Target, beta-L-arabinobiosidase (HypBA2) from Bifidobacterium longum subsp. longum: TNVDSASKSTTNVAKDADVTGTTYAEKDTNYPAKNAVDGKTVMESFWGTKGSENKTDTLNIKFKDGKQKIDDIRLYFYQSSSSQTISGYAEPANYKLEYQKDDGTWAPIADQVRTPNYAGANYNRIQFTPVETTTIRVTFTPQAGMAVGVKEIEAYNT

Starting antibody Fv, numbered sequentially along each chain: VH: QVQLVQSGAEVKKPGASVKVSCKAFGYTFTGHALHWVRQAPGQGLEWVGWINPNSGDTNYAQKFQGRVTMTRDTSISTAYMELSRLRSDDTAVYYCARVRWGYDAFDIWGQGTMVTVSS VL: DIQMTQSPSSVSASVGDRVTIACRASQSISSYLNWYQQRPGKAPQLLIYAASSLQSGVPSRFSGSGSGTDFTLTINSLQPEDFATYYCQQSYYTPWTFGGGTKLEIK

Backbone model:
Amino acid sequence: TNVDSASKSTTNVAKDADVTGTTYAEKDTNYPAKNAVDGKTVMESFWGTKGSENKTDTLNIKFKDGKQKIDDIRLYFYQSSSSQTISGYAEPANYKLEYQKDDGTWAPIADQVRTPNYAGANYNRIQFTPVETTTIRVTFTPQAGMAVGVKEIEAYNT
Amino acid sequence: QVQLVQSGAEVKKPGASVKVSCKAFGYTFTGHALHWVRQAPGQGLEWVGWINPNSGDTNYAQKFQGRVTMTRDTSISTAYMELSRLRSDDTAVYYCARVRWGYDAFDIWGQGTMVTVSS
Amino acid sequence: DIQMTQSPSSVSASVGDRVTIACRASQSISSYLNWYQQRPGKAPQLLIYAASSLQSGVPSRFSGSGSGTDFTLTINSLQPEDFATYYCQQSYYTPWTFGGGTKLEIK
């Protein structure tokens, strides 16, 4: 490849991204899509799909600084428990990661190493062969009868 | 057609246990949360708890914690609720109910299982 | 736990009447309020979800409104098949809780 080490960064390029195009963004005004990119992983700041009639929902992340090289995505899910006041949220049954190519079409992010290799209850790290893109999207399939809450999505060039 | 079919009526003595089954037809069993709700004769509806049929995770109303166990067998699309140390005030119709896709509401209910606890 | 208070507990009405049933939550539940109809000897059936959304197959004479703590079910032009007990239910916080019911009787 011709991507060099000078483009490596500890900067989360997804922070404050444009989330326009998210399939269920604002129906419940308490948990809007912008909460997934606000840099906070606390329990009350998440994008929530509770109330969505969609079988899957897609979080769309357009980087504010344009095209970025990334190789590392981190996903933080919100989940309800017997001690929580907000019901109906669990980590998804699965998620699919895609990036937008220069011609505007979408491709899967290939060669993923997921830690854990299922949708983990809170923290998930996904490492992959670097891609250069302006936009990523993540499509979530919820668990039966549950909604998906995303506390944060981060993207890095490590 | 989409339906939930429950096991038949039960008569039990105080101190016994009861296990009610709920078999799903016509939809993907693991795609919808399943809840249990009871109704004492002439009374309103009371939430007992729920199970995630995909993961097996459960959540019980505090009143039933320690006495209720909810399980499922995904190979036969069947959920179970077991209530132990029965008392006369557990006499009720027990319903299983499916959570609607896209919103937390019960769109399909089983026909109910009468559990009578008498000495 | 969230207490759901229904009023009235019973109502007598005639075919063709307009009937209104109220439901109040002890704290805000946003619009996570559902309404069920239960005919004698039958399981409950979903009428309205998300405070105002009509479940598929439910006649348009049923409507729901409200958000926060105060909710209303309205039946416009009561029909003979509508004589039943009606329950509200919140699904915002576990345990999910029901109102005490409103029995609608023929006058």

No measurements lie behind this account; all structures and outcomes were predicted by computation.

## Mutant 1: heavy 33 and 105

With heavy Ala33Tyr in CDR-H1 and heavy Ala105Tyr in CDR-H3, predicted binding remained as poor as that of the starting design. Neither antibody could be placed reliably on the target, so the added rings had no contacts to interpret. The starting design stayed the parent, the best design so far.

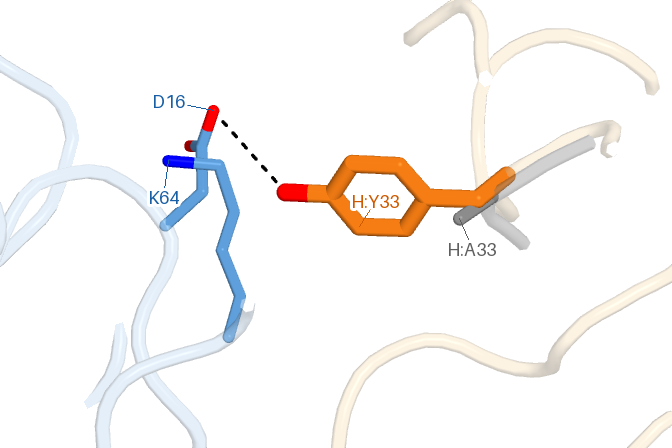
Heavy Ala33Tyr is shown with the old side chain in gray, the new one in orange and target Asp16 and Lys64 in blue, with the parent laid onto the mutant's pose. Dashes in these pictures mark polar contacts in a single prediction; a bond that most other predictions lack is treated as absent in the text.

## Mutant 2: heavy 33 and 55

Heavy Ala33Tyr with heavy Ser55Tyr in CDR-H2, set against the parent, was predicted to bind equally poorly. Tyrosine offers a broad face and a hydroxyl, but this pair produced no settled binding mode and was dropped.

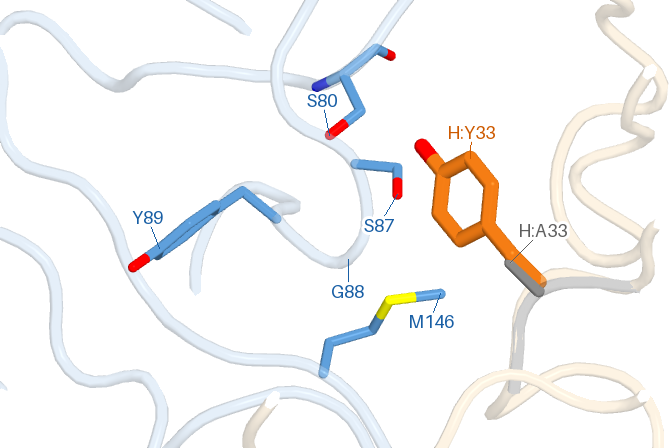
Heavy Ala33Tyr is overlaid on the mutant's pose near target Ser80, Ser87, Tyr89 and Met146.

## Mutant 3: CDR-H1 and CDR-H3

Under heavy Gly31Ser and His32Tyr in CDR-H1, plus heavy Trp101His and Gly102Ala in CDR-H3, the modelled interaction was just as poor. The antibody's position remained uncertain, and the parent was kept.

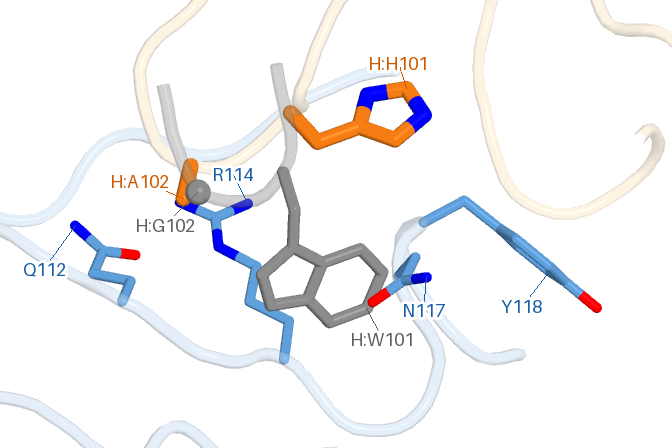
Heavy Trp101His and Gly102Ala are overlaid on the mutant's pose beside target Gln112, Arg114, Asn117 and Tyr118.

## Mutant 4: heavy 33 and 105

Heavy Ala33Tyr with heavy Ala105Ser was a non-event for predicted binding. A small polar residue at heavy 105 defined the complex no better than tyrosine had, and neither change was retained.

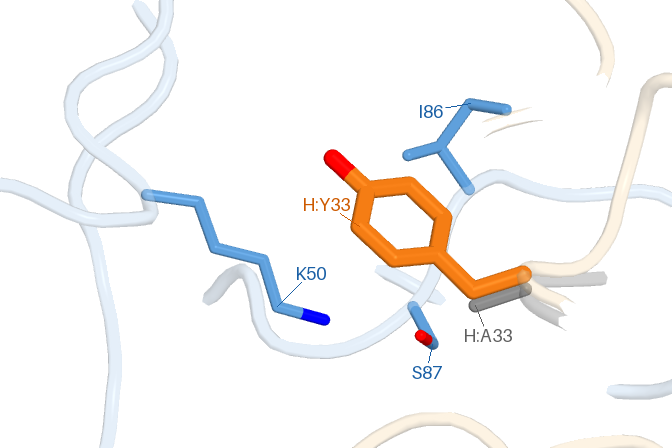
Heavy Ala33Tyr is overlaid on the mutant's pose near target Lys50, Ile86 and Ser87.

## Mutant 5: CDR-H2 and CDR-L3

When the binder took on heavy Asn52Tyr in CDR-H2 and light Tyr92Trp, Thr94Tyr and Trp96Tyr in CDR-L3, the result was a large improvement in predicted binding.

A defined interface appeared. Light Trp92 lay against target Lys96 and Thr139, both strand residues. Light Tyr94 hydrogen-bonded to target Asn94, and light Tyr96 to target Asn94 and Lys96, while heavy Tyr52 rested on target Tyr118 in a loop. Aromatics plausibly suited this surface because rings can cover the hydrocarbon part of a lysine while hydroxyls reach polar groups. No single change could be credited, and all four entered the new parent.

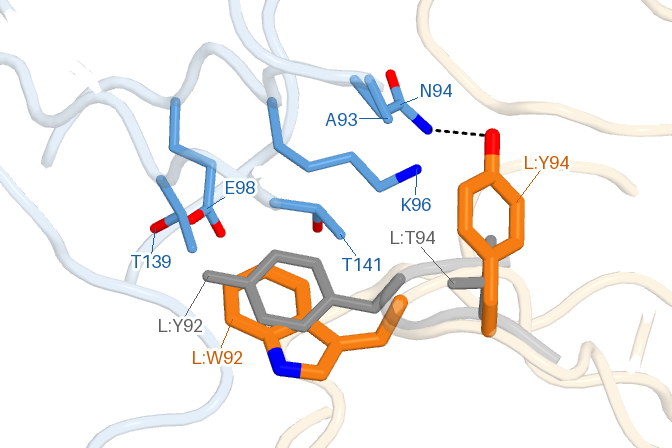
Light Tyr92Trp and Thr94Tyr are overlaid on the mutant's pose with target Asn94, Lys96, Glu98, Thr139 and Thr141.

## Mutant 6: CDR-H2 and the light loops

With the reversions heavy Tyr52Asn and light Tyr96Trp, plus light Gln27Glu in CDR-L1 and light Ser53Arg in CDR-L2, predicted binding was enhanced.

Heavy Asn52 still met target Tyr118, now joined by heavy Asn54. Light 27 stayed out of contact, and light Arg53 only grazed target Ala110. Light Trp96 lost the tyrosine's hydrogen bonds. Heavy Tyr103 gained a hydrogen bond to target Asp111 but left target Pro108 and the Ile109 backbone. This mixed exchange did not clearly explain the gain. The mutant became the parent.

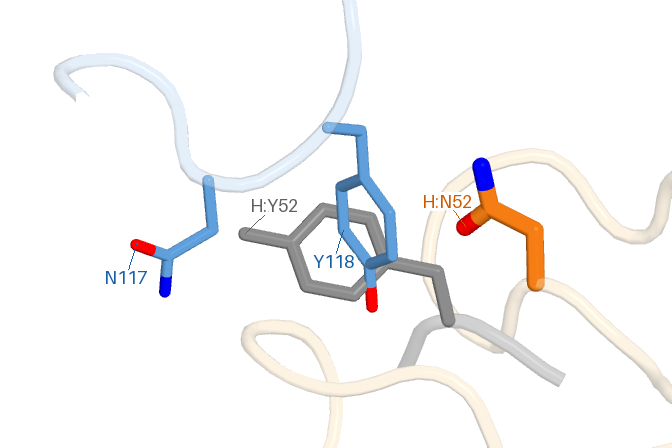
Heavy Tyr52Asn is shown beside target Asn117 and Tyr118.

## Mutant 7: heavy 33 and light 92

The mutant with heavy Ala33Gly and light Trp92Tyr was predicted to bind more weakly than the parent. Light Trp92 had spanned target Lys96, Glu98 and Thr139, whereas tyrosine reached only Lys96. Glycine removed a faint contact with target Tyr118, and heavy Tyr103 lost its bond to target Asp111. The smaller ring probably covered the strands less well, though a more flexible CDR-H1 may also have contributed. Both changes were discarded.

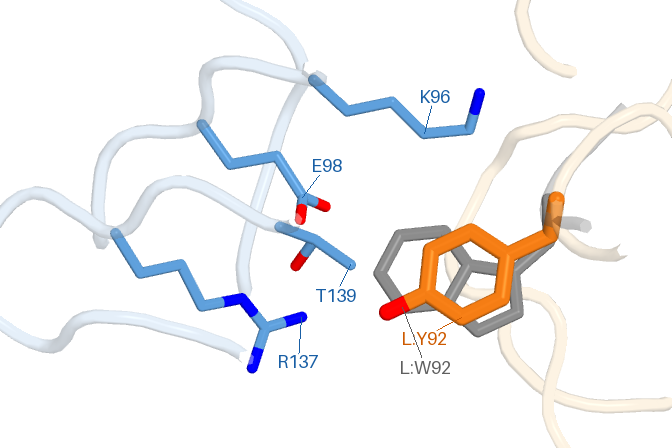
Light Trp92Tyr is shown with target Lys96, Glu98, Arg137 and Thr139.

## Mutant 8: heavy 57 and light 96

Under heavy Asp57Asn in CDR-H2 and light Trp96Tyr, the computed interaction was favoured. Light Tyr96 hydrogen-bonded to target Lys96, where tryptophan had made no lasting contact. Heavy 57 lost its negative charge but stayed clear of the target. Heavy Tyr103 returned to target Pro108 and gave up its bond to target Asp111.

A hydroxyl is a reasonable partner for lysine, but mutant 6 had improved while losing this same tyrosine, so its own contribution was uncertain. Both changes were carried forward.

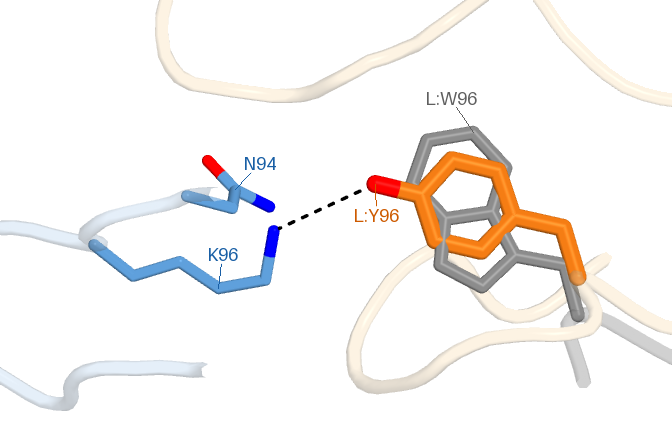
Light Trp96Tyr is shown with target Asn94 and Lys96.

## Mutant 9: heavy 100, light 28 and 93

Heavy Arg100Tyr in CDR-H3, light Ser28Glu in CDR-L1 and light Tyr93Thr in CDR-L3 together made little difference to predicted binding. Light Tyr93 had lain against target Lys55, Thr56 and Thr141, while threonine merely brushed Lys55 and Thr56. Heavy 100 lost a marginal contact with target Asp111, and light 28 had no partner in either form. The backbone of heavy Thr30, His32 and Ala33 gained hydrogen bonds to target Tyr118, perhaps offsetting the lost packing. The parent was kept.

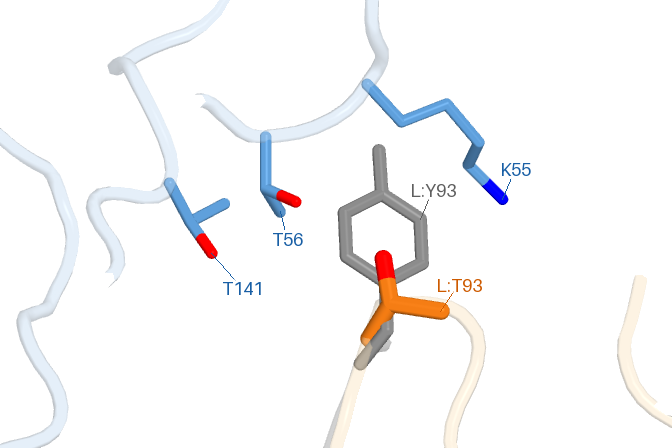
Light Tyr93Thr is shown with target Lys55, Thr56 and Thr141.

## Mutant 10: heavy 31 and 100, light 93

When the binder took on heavy Gly31Tyr, heavy Arg100Tyr and light Tyr93Thr, the computed result was essentially unchanged binding. Heavy Tyr31 hydrogen-bonded to target Asn117, which glycine had only skimmed, but used its backbone to do so. The other changes shed the same contacts as in mutant 9, suggesting that neither heavy Arg100 nor light Tyr93 was essential. The parent again stayed.

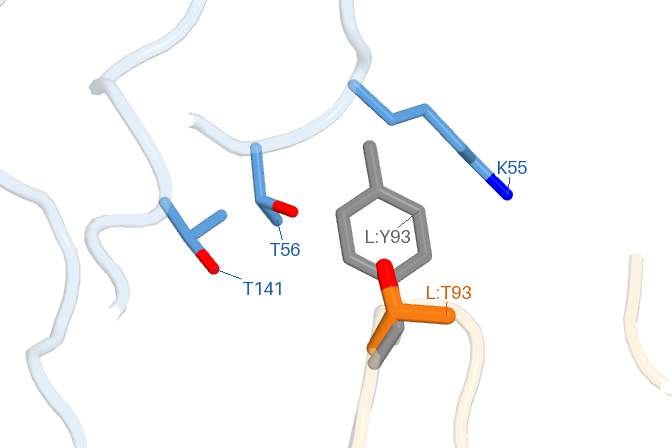
Target Lys55, Thr56 and Thr141 are drawn around light Tyr93Thr.

## Mutant 11: CDR-H3 and light 93

With heavy Val99Ile, Arg100Trp, Trp101Tyr and Gly102Ala in CDR-H3, along with light Tyr93Thr, predicted binding was strengthened.

Heavy Trp101 had rested on target Asn117 alone. Tyrosine fitted against target Asn94, Asn117 and Tyr118, and its backbone hydrogen-bonded to Asn94. Heavy Ala102 settled on target Gln112, where glycine had made only glancing contact. Heavy Ile99 and Trp100 had no stable target partner, and light Thr93 just reached target Thr56. Elsewhere, heavy His32 and Asn57 gained hydrogen bonds to target Asn117 and Gln143 respectively, and light Asp1 in the framework formed a salt bridge with target Lys55.

The remodelled CDR-H3 seemingly bridged the target's strand and loop better, although no change was isolated. All five passed into the new parent.

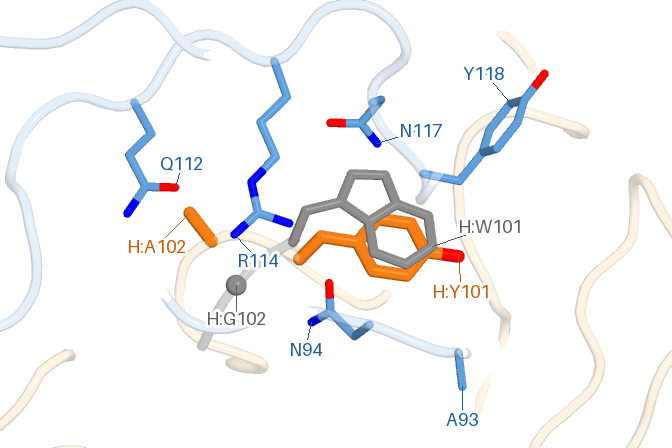
Heavy Trp101Tyr and Gly102Ala are overlaid on the mutant's pose with target Asn94, Gln112, Asn117 and Tyr118.

## Mutant 12: heavy 31 and 55

The mutant carrying heavy Gly31Ser and Ser55Arg was predicted to bind about as well as the parent. Heavy Ser31 replaced slight contacts with target Asn117 and Tyr118 by a hydrogen bond from its backbone to Asn117. Heavy Arg55 formed a salt bridge with target Glu91, where serine had no partner. Further contacts appeared with target Lys96, Pro108 and Asn117. These additions brought no clear benefit, possibly because exposed polar groups give up good interactions with water when they pair. Neither change was kept.

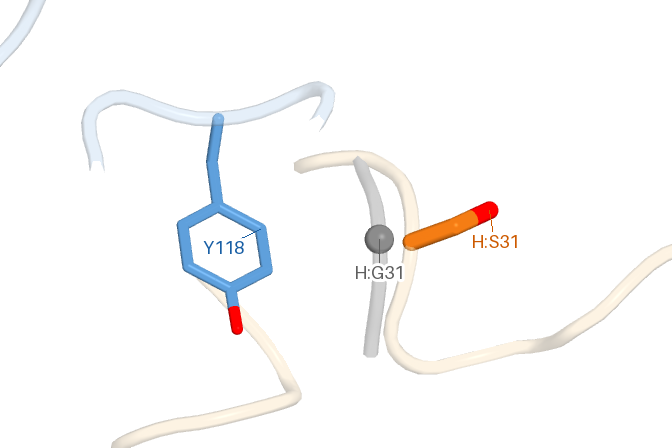
Heavy Gly31Ser is shown near target Tyr118.

## Mutant 13: heavy 99 and 101

Under heavy Ile99Val and Tyr101Asn, the modelled interaction was strongly disfavoured. Asparagine kept none of the tyrosine's contacts with target Asn94, Asn117 and Tyr118, and heavy 99 remained off the target. Heavy Asp104 lost its hydrogen bond to target Asn94, although light Tyr94 gained one. Asparagine was probably too short to fill this site, and the parent was retained.

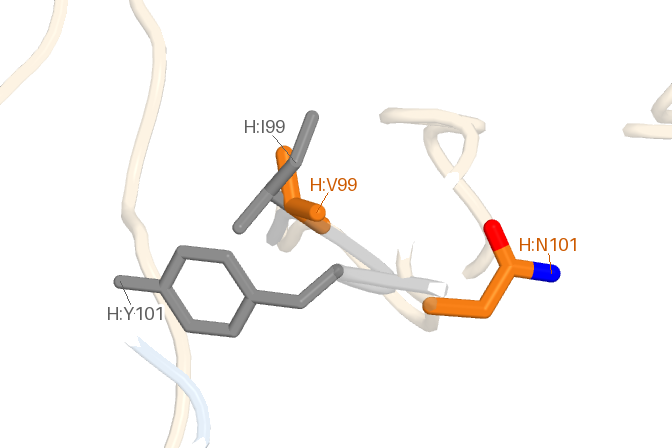
Heavy Tyr101Asn and Ile99Val are overlaid on the mutant's pose, with no target residue close enough to draw.

## Mutant 14: heavy 99 and 101

Heavy Ile99Val with heavy Tyr101Gln was a slight loss for predicted binding. Glutamine held on to target Asn117 and Tyr118 but not Asn94, and heavy Val99 brushed Asn117. Light Tyr94 again replaced heavy Asp104 as a partner of target Asn94, and the light Asp1 salt bridge disappeared. Heavy Asn52 gained contact with target Tyr118, and heavy Tyr103 bonded to the backbone of target Gln112.

Only heavy 101 distinguished this mutant from the previous one, so glutamine accounted for the much smaller penalty, presumably because its extra methylene reached the target loop. The parent stayed.

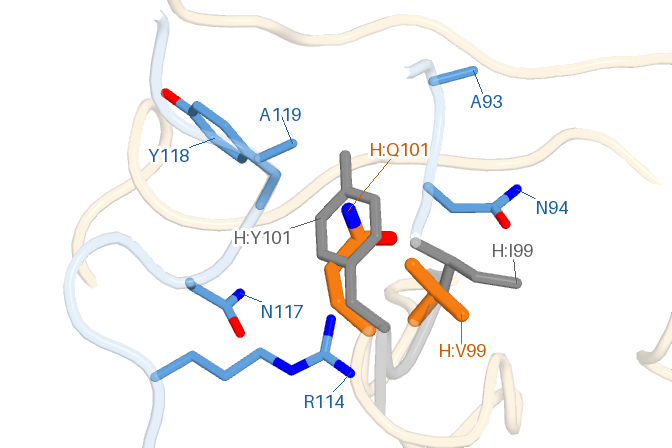
Heavy Tyr101Gln and Ile99Val are shown with target Asn94, Arg114, Asn117 and Tyr118.

## Mutant 15: heavy 32 and 101, light 93

When the binder took on heavy His32Tyr, heavy Tyr101His and light Thr93Asp, the result was a loss of predicted binding. Heavy His101 stayed against target Asn117 and Tyr118 but left Asn94, its backbone bonding to target Arg114 instead. Heavy Tyr32 kept the hydrogen bond to target Asn117 and added packing.

Light Asp93 formed a salt bridge with target Lys55 as light Asp1 lost its own, so the lysine merely changed partners. The added charge or the smaller ring at heavy 101 may have been costly, and new hydrogen bonds to target Gln112 and Lys96 did not compensate. The changes were dropped.

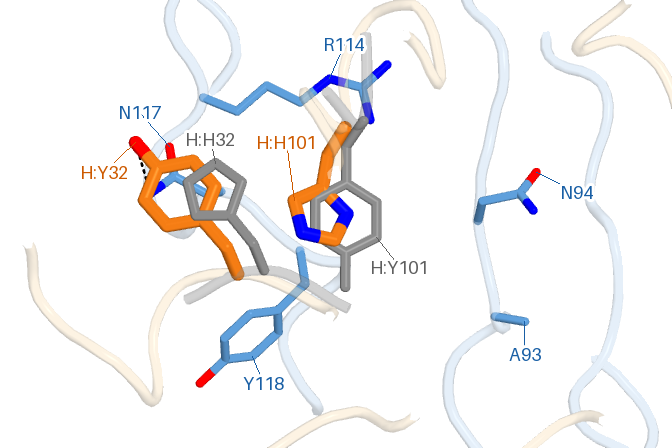
Heavy Tyr101His and His32Tyr are shown with target Asn94, Arg114, Asn117 and Tyr118.

## Mutant 16: heavy 32, 33 and 101

With heavy His32Tyr, Ala33Trp and Tyr101His applied, predicted binding was roughly maintained. Heavy His101 again held target Asn117 and Tyr118 without Asn94, and heavy Tyr32 lay on Asn117 without a hydrogen bond. Heavy Trp33 covered target Ala93 and Tyr118, where alanine had no persistent contact, while heavy Trp50 left Ala93. The heavy Asp104 bond to target Asn94 and the light Asp1 salt bridge were lost, and contacts with target Gln112 and Arg114 appeared.

The tryptophan may have compensated for the histidine, but this mutant also lacked the light Asp93 of mutant 15, so the cause remained open. The parent was kept.

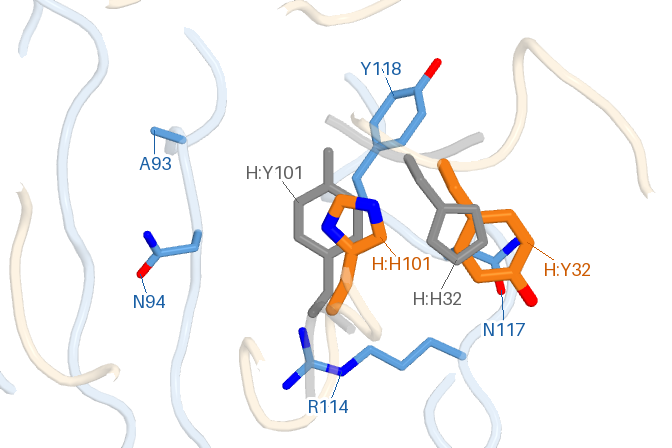
Heavy Tyr101His and His32Tyr are shown with target Ala93, Asn94, Asn117 and Tyr118.

## Final design

Mutant 11 was the best overall, with a confidently modelled interface and far better predicted binding than the start. It carried heavy Asp57Asn, Val99Ile, Arg100Trp, Trp101Tyr and Gly102Ala, and light Gln27Glu, Ser53Arg, Tyr92Trp, Tyr93Thr, Thr94Tyr and Trp96Tyr.

Final sequence: VH: QVQLVQSGAEVKKPGASVKVSCKAFGYTFTGHALHWVRQAPGQGLEWVGWINPNSGNTNYAQKFQGRVTMTRDTSISTAYMELSRLRSDDTAVYYCARIWYAYDAFDIWGQGTMVTVSS VL: DIQMTQSPSSVSASVGDRVTIACRASESISSYLNWYQQRPGKAPQLLIYAASRLQSGVPSRFSGSGSGTDFTLTINSLQPEDFATYYCQQSWTYPYTFGGGTKLEIK

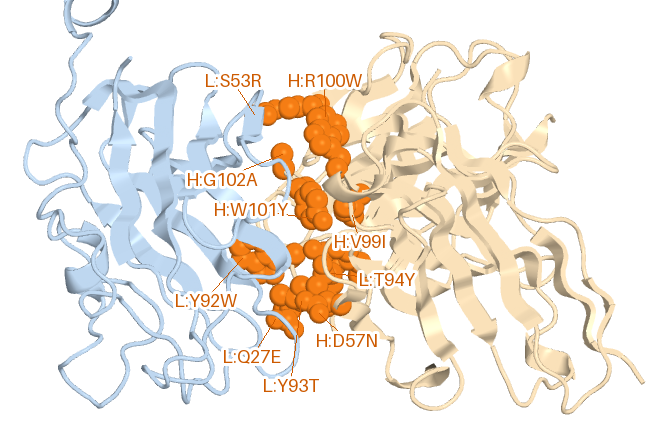
The whole final complex is shown with the target in pale blue, the binder in pale orange and side chains that differ from the start as orange spheres.

## What the predictions favoured

On the target's strands, the predictions favoured broad aromatics with polar partners nearby. Target Lys96 was central: light Trp92 and Tyr32 lay against it, heavy Asp104 paired with its charge, and the light Ser91 backbone hydrogen-bonded to it. Light Trp92 and Tyr94 also covered target Thr139 and Thr141 respectively, and light Ser30 bonded to target Glu98.

Toward the target's loops, they favoured tyrosine at heavy 101, linking target Asn94 with Asn117 and Tyr118. Beside it, the small heavy Ala102 met target Gln112, and heavy Tyr103 covered target Pro108 while bonding to the nearby backbone. Polar heavy His32 and Asn57 supplied hydrogen bonds to target Asn117 and Gln143.

The clearest thing to avoid was a short side chain such as asparagine at heavy 101. A smaller ring at light 92, glycine at heavy 33 and aspartate at light 93 were also suspect, though each was tried only alongside other changes. New salt bridges to target Glu91 or Lys55 were no guarantee of better predicted binding.